User: The target is the C-terminal domain of a BetI-type transcriptional repressor from Microbacterium, and the binder is a nanobody.

Target: MTTAADDVLQLGIVERNLDRRELVRMFSIVSAEATDPGHEAHDWLRQRYARVIADYAGAIAADRAAGRIDPPVGDDTALAALVITGWEGVQIRWLADDSDPVAAMSLLLSSALRPRAA

Starting binder: QVQLQESGGGLVQAGGSLRLSCAASGTISSLGYMGWYRQAPGKERELVAGILGDRYTVYADSVKSRFTISRDNAKNTVYLQMNSLKPEDTAVYYCAAADGPFFNNVYWGQGTQVTVSS

Where is the site?

Reply: It is mostly helical, running from target Leu23, Met26 and Phe27 past Trp44, Arg48 and Arg51 to Ile84 and Trp87. All structures and binding effects here are computed, not measured. Numbering is sequential along each chain, not by an antibody scheme. Each variant's substitutions are made in the parent sequence, meaning the best binder so far.

User: Binder Tyr33 touches target Leu23 and Met26, binder Leu52 touches target Met26, Val30 and Trp44, and binder Pro101 meets target Arg48 and Val52. Do Y33H, L52S and P101D improve binding?

Reply: No, predicted binding is far worse, with no reliable pose. Polar replacements probably suit these largely nonpolar contacts poorly, though no single substitution can be blamed.

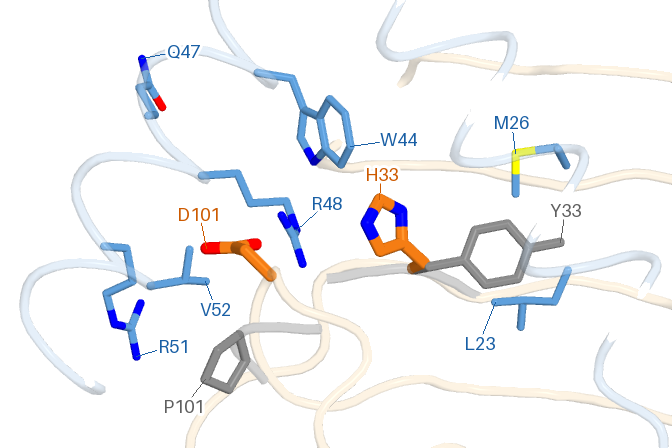
P101D and Y33H, overlaid on the parent's pose near target Leu23, Met26 and Arg48, with old side chains gray, new ones orange and target residues blue. Throughout, dashed lines are the polar contacts of just the one model drawn; the text goes by what most predictions agree on, which may be fewer bonds.

User: Tell me whether P101M, F103M and V106I affect binding. Binder Pro101 and Phe103 flank target Arg48, Phe103 also touches target Phe27, and binder Val106 meets target Arg20.

Reply: They don't appear to in the predictions, so the parent stays. Binder Met101 reaches target Val52, Asp55 and Tyr56, Met103 keeps Phe27, and Ile106 keeps Arg20. Backbone hydrogen bonds to both target arginines disappear, perhaps offsetting the added packing.

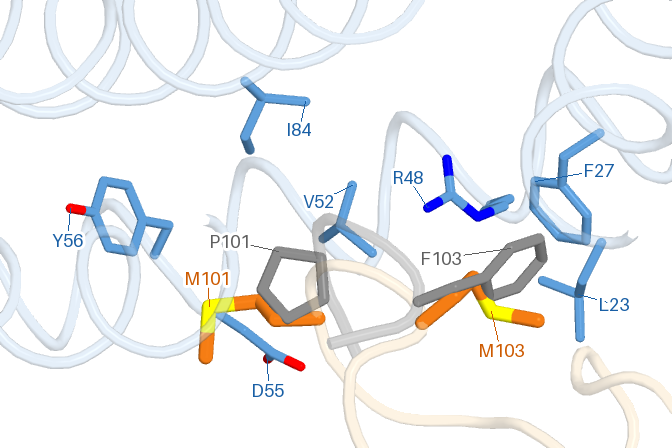
P101M and F103M near target Phe27, Val52 and Tyr56.

User: Binder Tyr56, in CDR2, lies against target Val30, His39, Glu40 and Ala41. Does Y56R retain less affinity than the parent?

Reply: No, it is predicted to hold more, and becomes the parent sequence. Binder Arg56 rests against target Met26 and Val30, and its charge may suit nearby Glu33 and Glu40.

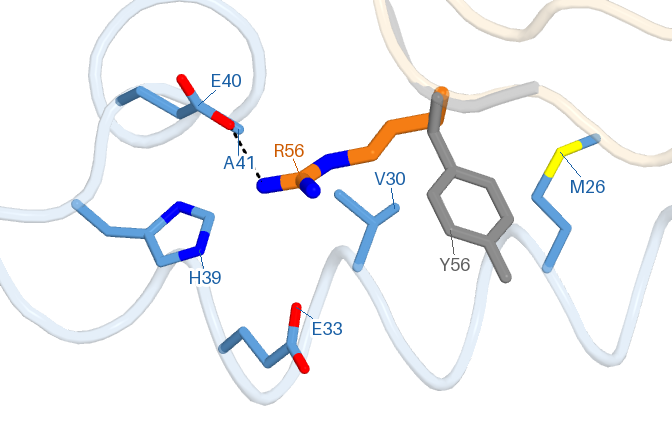
Y56R near target Met26, Val30 and Glu33, with the old binder overlaid on the new pose.

User: Binder Leu52 now contacts target Met26, Phe27 and Trp44. True or false: L52F would favor binding.

Reply: False; it is predicted to disfavor binding. The ring adds target Leu23, but binder Tyr33 loses target Met26 and binder Phe103 loses target Trp87. The extra bulk may displace these neighbors.

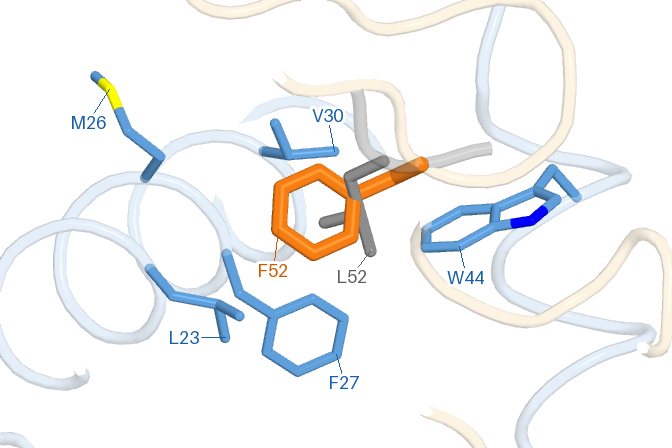
L52F among target Leu23, Met26, Phe27 and Trp44.

User: Does R56L, replacing the arginine beside target Met26 and Val30, improve binding?

Reply: No, modelled binding is worse. Binder Leu56 touches target Val30 and Ala41, while binder Arg55 loses its salt bridge to target Glu40. Since arginine beats both tyrosine and leucine, positive charge probably helps here.

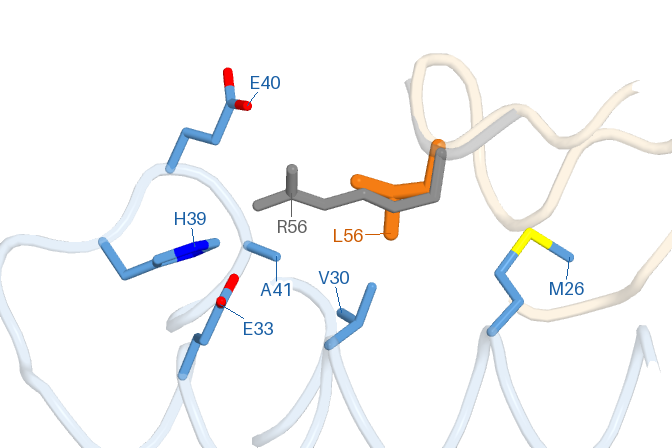
R56L near target Val30, Glu40 and Ala41.

User: Tell me whether L52F, F103W and V106Y together affect binding. Binder Leu52 touches target Met26, Phe27 and Trp44; Phe103 meets target Arg20, Leu23, Phe27, Arg48 and Trp87; and Val106 touches target Leu18.

Reply: They seem to: predicted binding improves, and all three enter the parent sequence. Binder Phe52 adds target Leu23 and Val30, Trp103 keeps the old ring's packing partners, and Tyr106 lies against target Arg20 and Leu23. L52F alone is unfavorable, so the gain probably depends on one or both companions, perhaps through aromatic rings clustering around target Leu23.

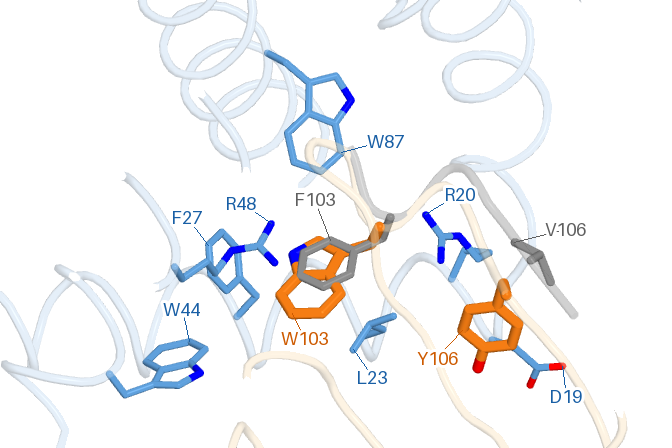
F103W and V106Y near target Arg20, Leu23, Phe27 and Trp87.

User: Binder Tyr33 covers target Leu23 and Met26, and the backbone of binder Gly100 hydrogen-bonds to target Arg48. Does a variant with Y33F and G100A retain less affinity?

Reply: Yes, far less is predicted, and no dependable pose emerges. The lost hydroxyl could matter, or the added methyl could strain CDR3.

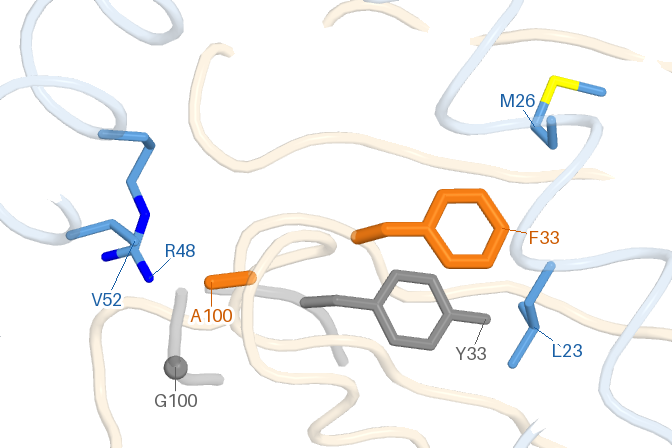
Y33F and G100A near target Leu23, Met26 and Arg48.

User: Binder Phe52 nestles among target Leu23, Met26, Phe27, Val30 and Trp44, and Gly100 bonds to target Arg48. True or false: F52Y with G100R would favor binding.

Reply: False; the pair is predicted to disfavor it strongly, leaving the pose uncertain. Possible causes are a hydroxyl buried among nonpolar groups and a bulky positive residue facing target arginines.

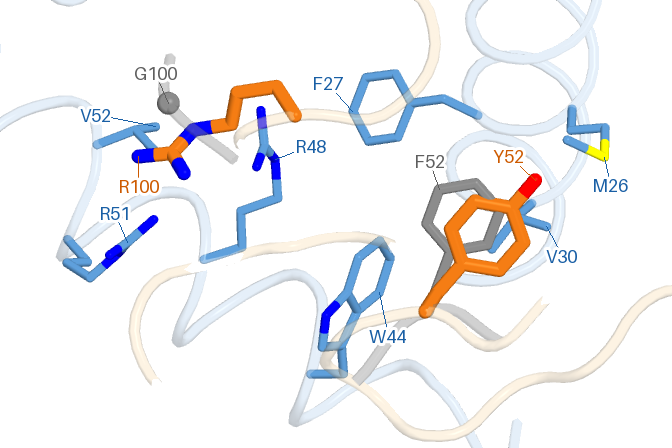
F52Y and G100R overlaid on the parent's pose near target Phe27, Trp44 and Arg48.

User: Binder Phe102, in CDR3, contacts target Val8, Leu11, Tyr56, Val83, Ile84 and Trp87. Does F102M improve binding?

Reply: No, computed binding is worse. Methionine misses target Tyr56 and Val83, and binder Trp103 loses target Trp87. A flexible chain apparently fills this pocket less well than the phenyl ring.

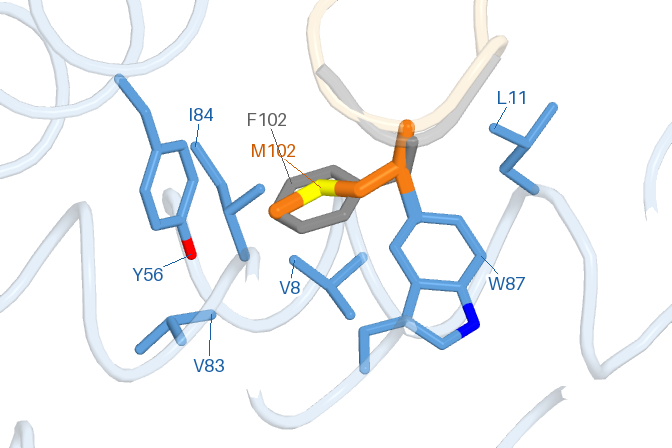
F102M among target Tyr56, Val83, Ile84 and Trp87.

User: Tell me whether P101I with N104M affects binding. Binder Pro101 touches target Val52, Tyr56 and Ile84, and binder Asn104 touches target Leu11.

Reply: It seems to: predicted binding weakens sharply, with no trustworthy pose. Proline may shape the loop, but an earlier variant tolerates methionine there, so the cause is unclear.

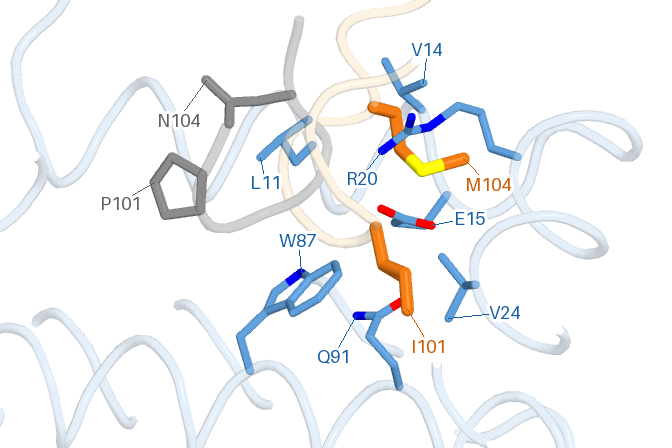
P101I and N104M overlaid on the parent's pose near target Leu11 and Trp87.

User: Does F52I, replacing the ring between target Met26, Phe27 and Trp44, retain less affinity?

Reply: Yes, far less in the prediction, which finds no convincing pose. Leucine works here in earlier parents, so isoleucine's branching near the backbone, or its fit with the newer neighbors, may be responsible.

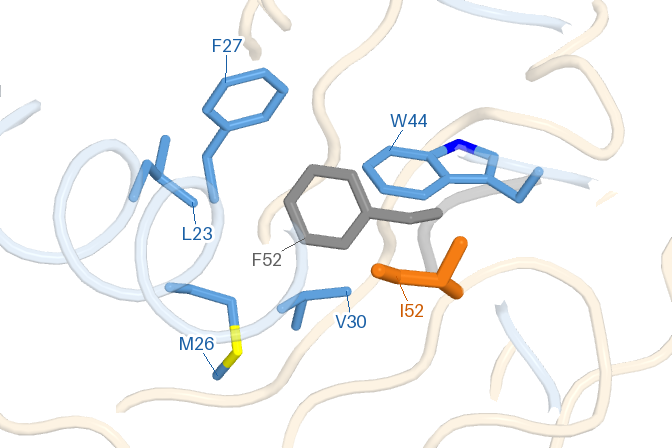
F52I among target Met26, Phe27 and Trp44.

User: Binder Tyr106 rests on target Arg20 and Leu23. True or false: Y106M would favor binding.

Reply: False; expected binding falls steeply and the pose is unresolved. Although the starting binder manages with valine, this parent may rely on a flat ring against the arginine.

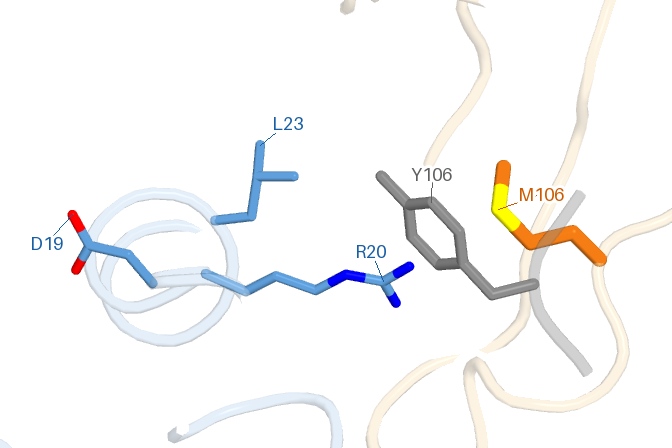
Y106M beside target Arg20 and Leu23.

User: Binder Asp99 only grazes target Arg48 and Arg51. Does D99S improve binding?

Reply: No, predicted binding is far worse. Serine makes no lasting contact, and binder Ser29 and Leu31 both lose target Arg51. The negative charge probably steadies these arginines even with little direct contact.

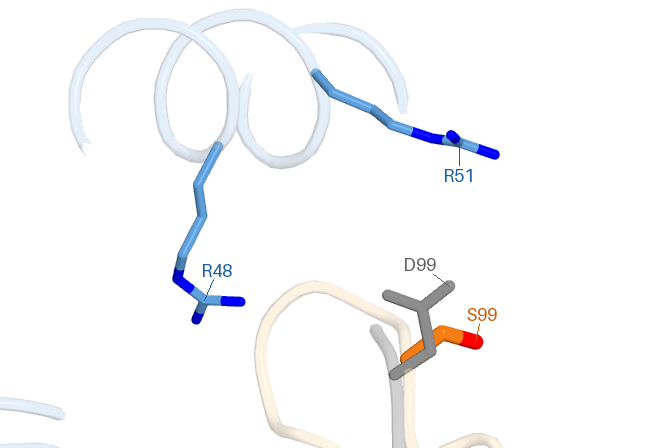
D99S near target Arg48 and Arg51.

User: Tell me whether L31F with F102Y affects binding. Binder Leu31, in CDR1, meets target Trp44, Gln47 and Arg51, while Phe102 occupies the pocket by target Ile84 and Trp87.

Reply: It seems to: modelled binding weakens greatly, without a credible pose. Crowding at CDR1 or a hydroxyl in the nonpolar pocket could each explain it.

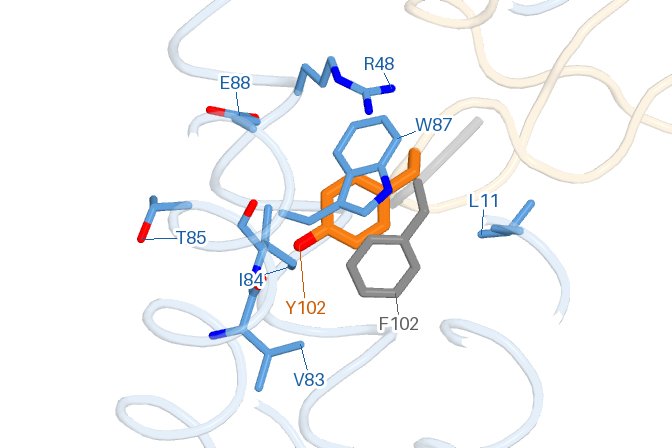
F102Y overlaid on the parent's pose near target Val83, Ile84 and Trp87.

User: Binder Gly53 just brushes target Trp44, and Phe102 sits in that same pocket. Does a variant with G53W and F102W retain less affinity?

Reply: Yes, much less is predicted, and no clear pose forms. Either tryptophan may be too large for its space.

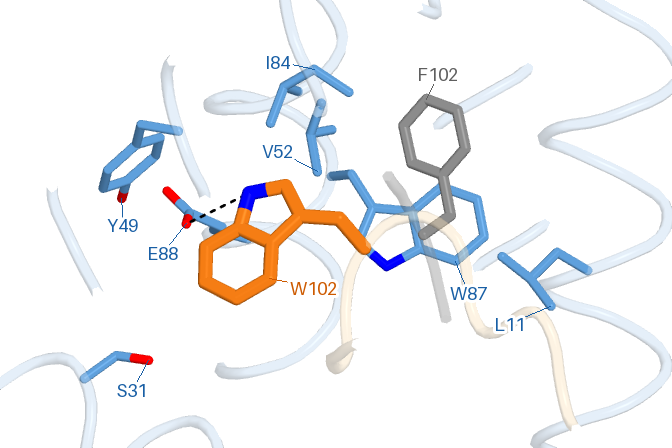
F102W near target Leu11, Ile84 and Trp87.

User: Binder Val58 touches target Met26, and Asn104 touches target Leu11. True or false: V58F with N104R would favor binding.

Reply: True, as predicted, and both join the parent sequence. Binder Phe58 spreads across target Met26, Ile29 and Val30, while Arg104 merely skims target Asp7. Broader nonpolar packing is a plausible reason, though neither substitution is tested alone.

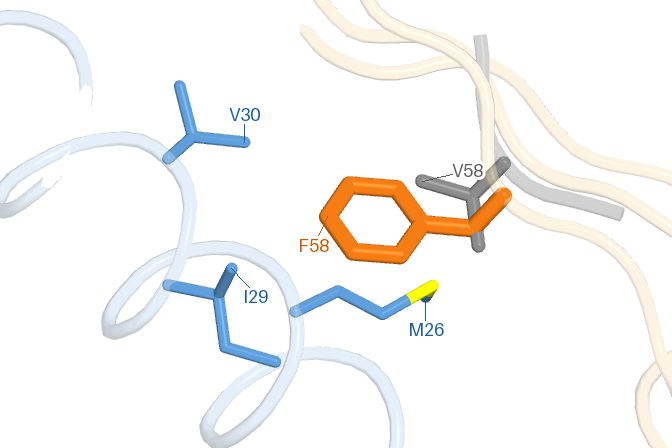
V58F against target Met26, Ile29 and Val30.

User: Binder Tyr33 touches target Leu23 and Met26, Gly53 borders target Trp44, and Tyr106 covers target Arg20 and Leu23. Do Y33V, G53F and Y106M improve binding?

Reply: No, predicted binding is far worse. Binder Phe53 gains target Ala41, but Val33 loses target Met26 and Met106 hardly reaches target Arg20. Binder Asp54 also approaches the like-charged target Glu33. Y106M is harmful alone in the previous parent, so it probably contributes.

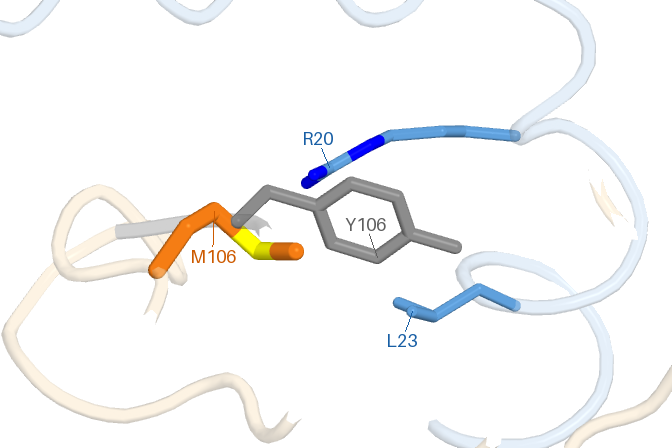
Y106M near target Arg20 and Leu23.

User: Binder Ser29 hydrogen-bonds to target Arg51. Tell me whether S29D affects binding.

Reply: It doesn't appear to in the prediction, so serine stays. Aspartate forms a salt bridge with target Arg51, while binder Leu31 shifts from target Arg48 toward Trp44. The cost of shedding water from the charge may cancel the gain.

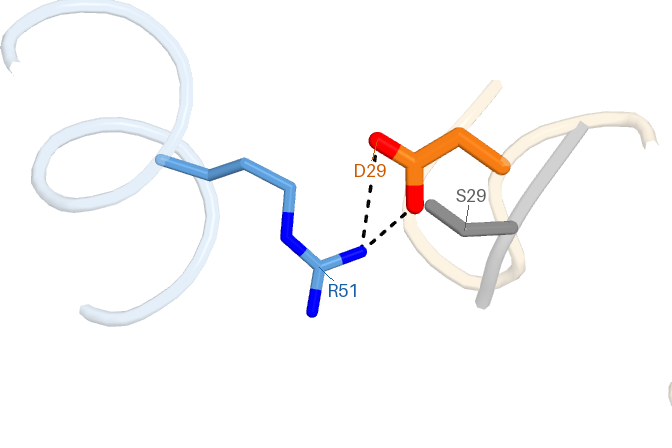
S29D beside target Arg51.

User: Binder Phe52 sits by target Phe27 and Trp44, Arg56 now forms a salt bridge with target Glu33, and Phe102 contacts target Tyr56, Val83, Ile84 and Trp87. Does a variant with F52T, R56F and F102P retain less affinity?

Reply: Yes, far less is predicted, with no settled pose. Two rings and a charge go at once, and any of those losses could contribute.

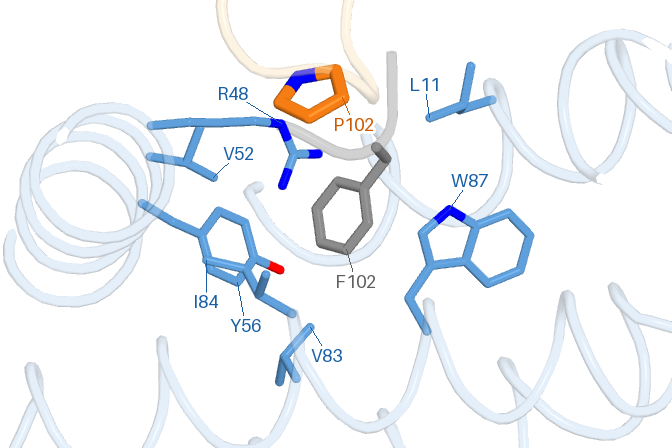
F102P near target Tyr56, Val83, Ile84 and Trp87.

User: Which design is best overall?

Reply: The one carrying L52F, Y56R, V58F, F103W, N104R and V106Y. It is predicted to bind far better than the start, with a confidently modelled interface.

Final binder: QVQLQESGGGLVQAGGSLRLSCAASGTISSLGYMGWYRQAPGKERELVAGIFGDRRTFYADSVKSRFTISRDNAKNTVYLQMNSLKPEDTAVYYCAAADGPFWRNYYWGQGTQVTVSS

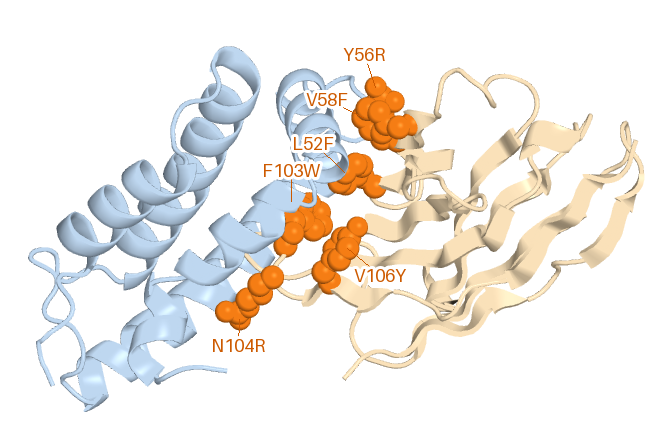
The final complex, with the target pale blue, the binder pale orange and side chains differing from the start as orange spheres.

User: What does this target want from a binder?

Reply: The predictions favor aromatic cover over the target's Leu23, Met26, Phe27 and Val30, supplied by binder Tyr33, Phe52, Phe58 and Trp103, with Tyr106 against target Arg20. These rings seem to work as a set, since Phe52 is favored only in combination. The pocket by target Ile84 and Trp87 prefers phenylalanine at binder position 102.

Charge is favored in two places: binder Asp99 facing target Arg48 and Arg51, and binder Arg56 near target Glu33. An extra acid at binder position 29 brings no predicted gain.

The predictions argue against isoleucine at binder position 52, leucine at 56, serine at 99, and methionine at 102 or 106. Replacing binder Tyr33, Gly53 or Gly100 also looks risky, though that evidence comes only from combined substitutions.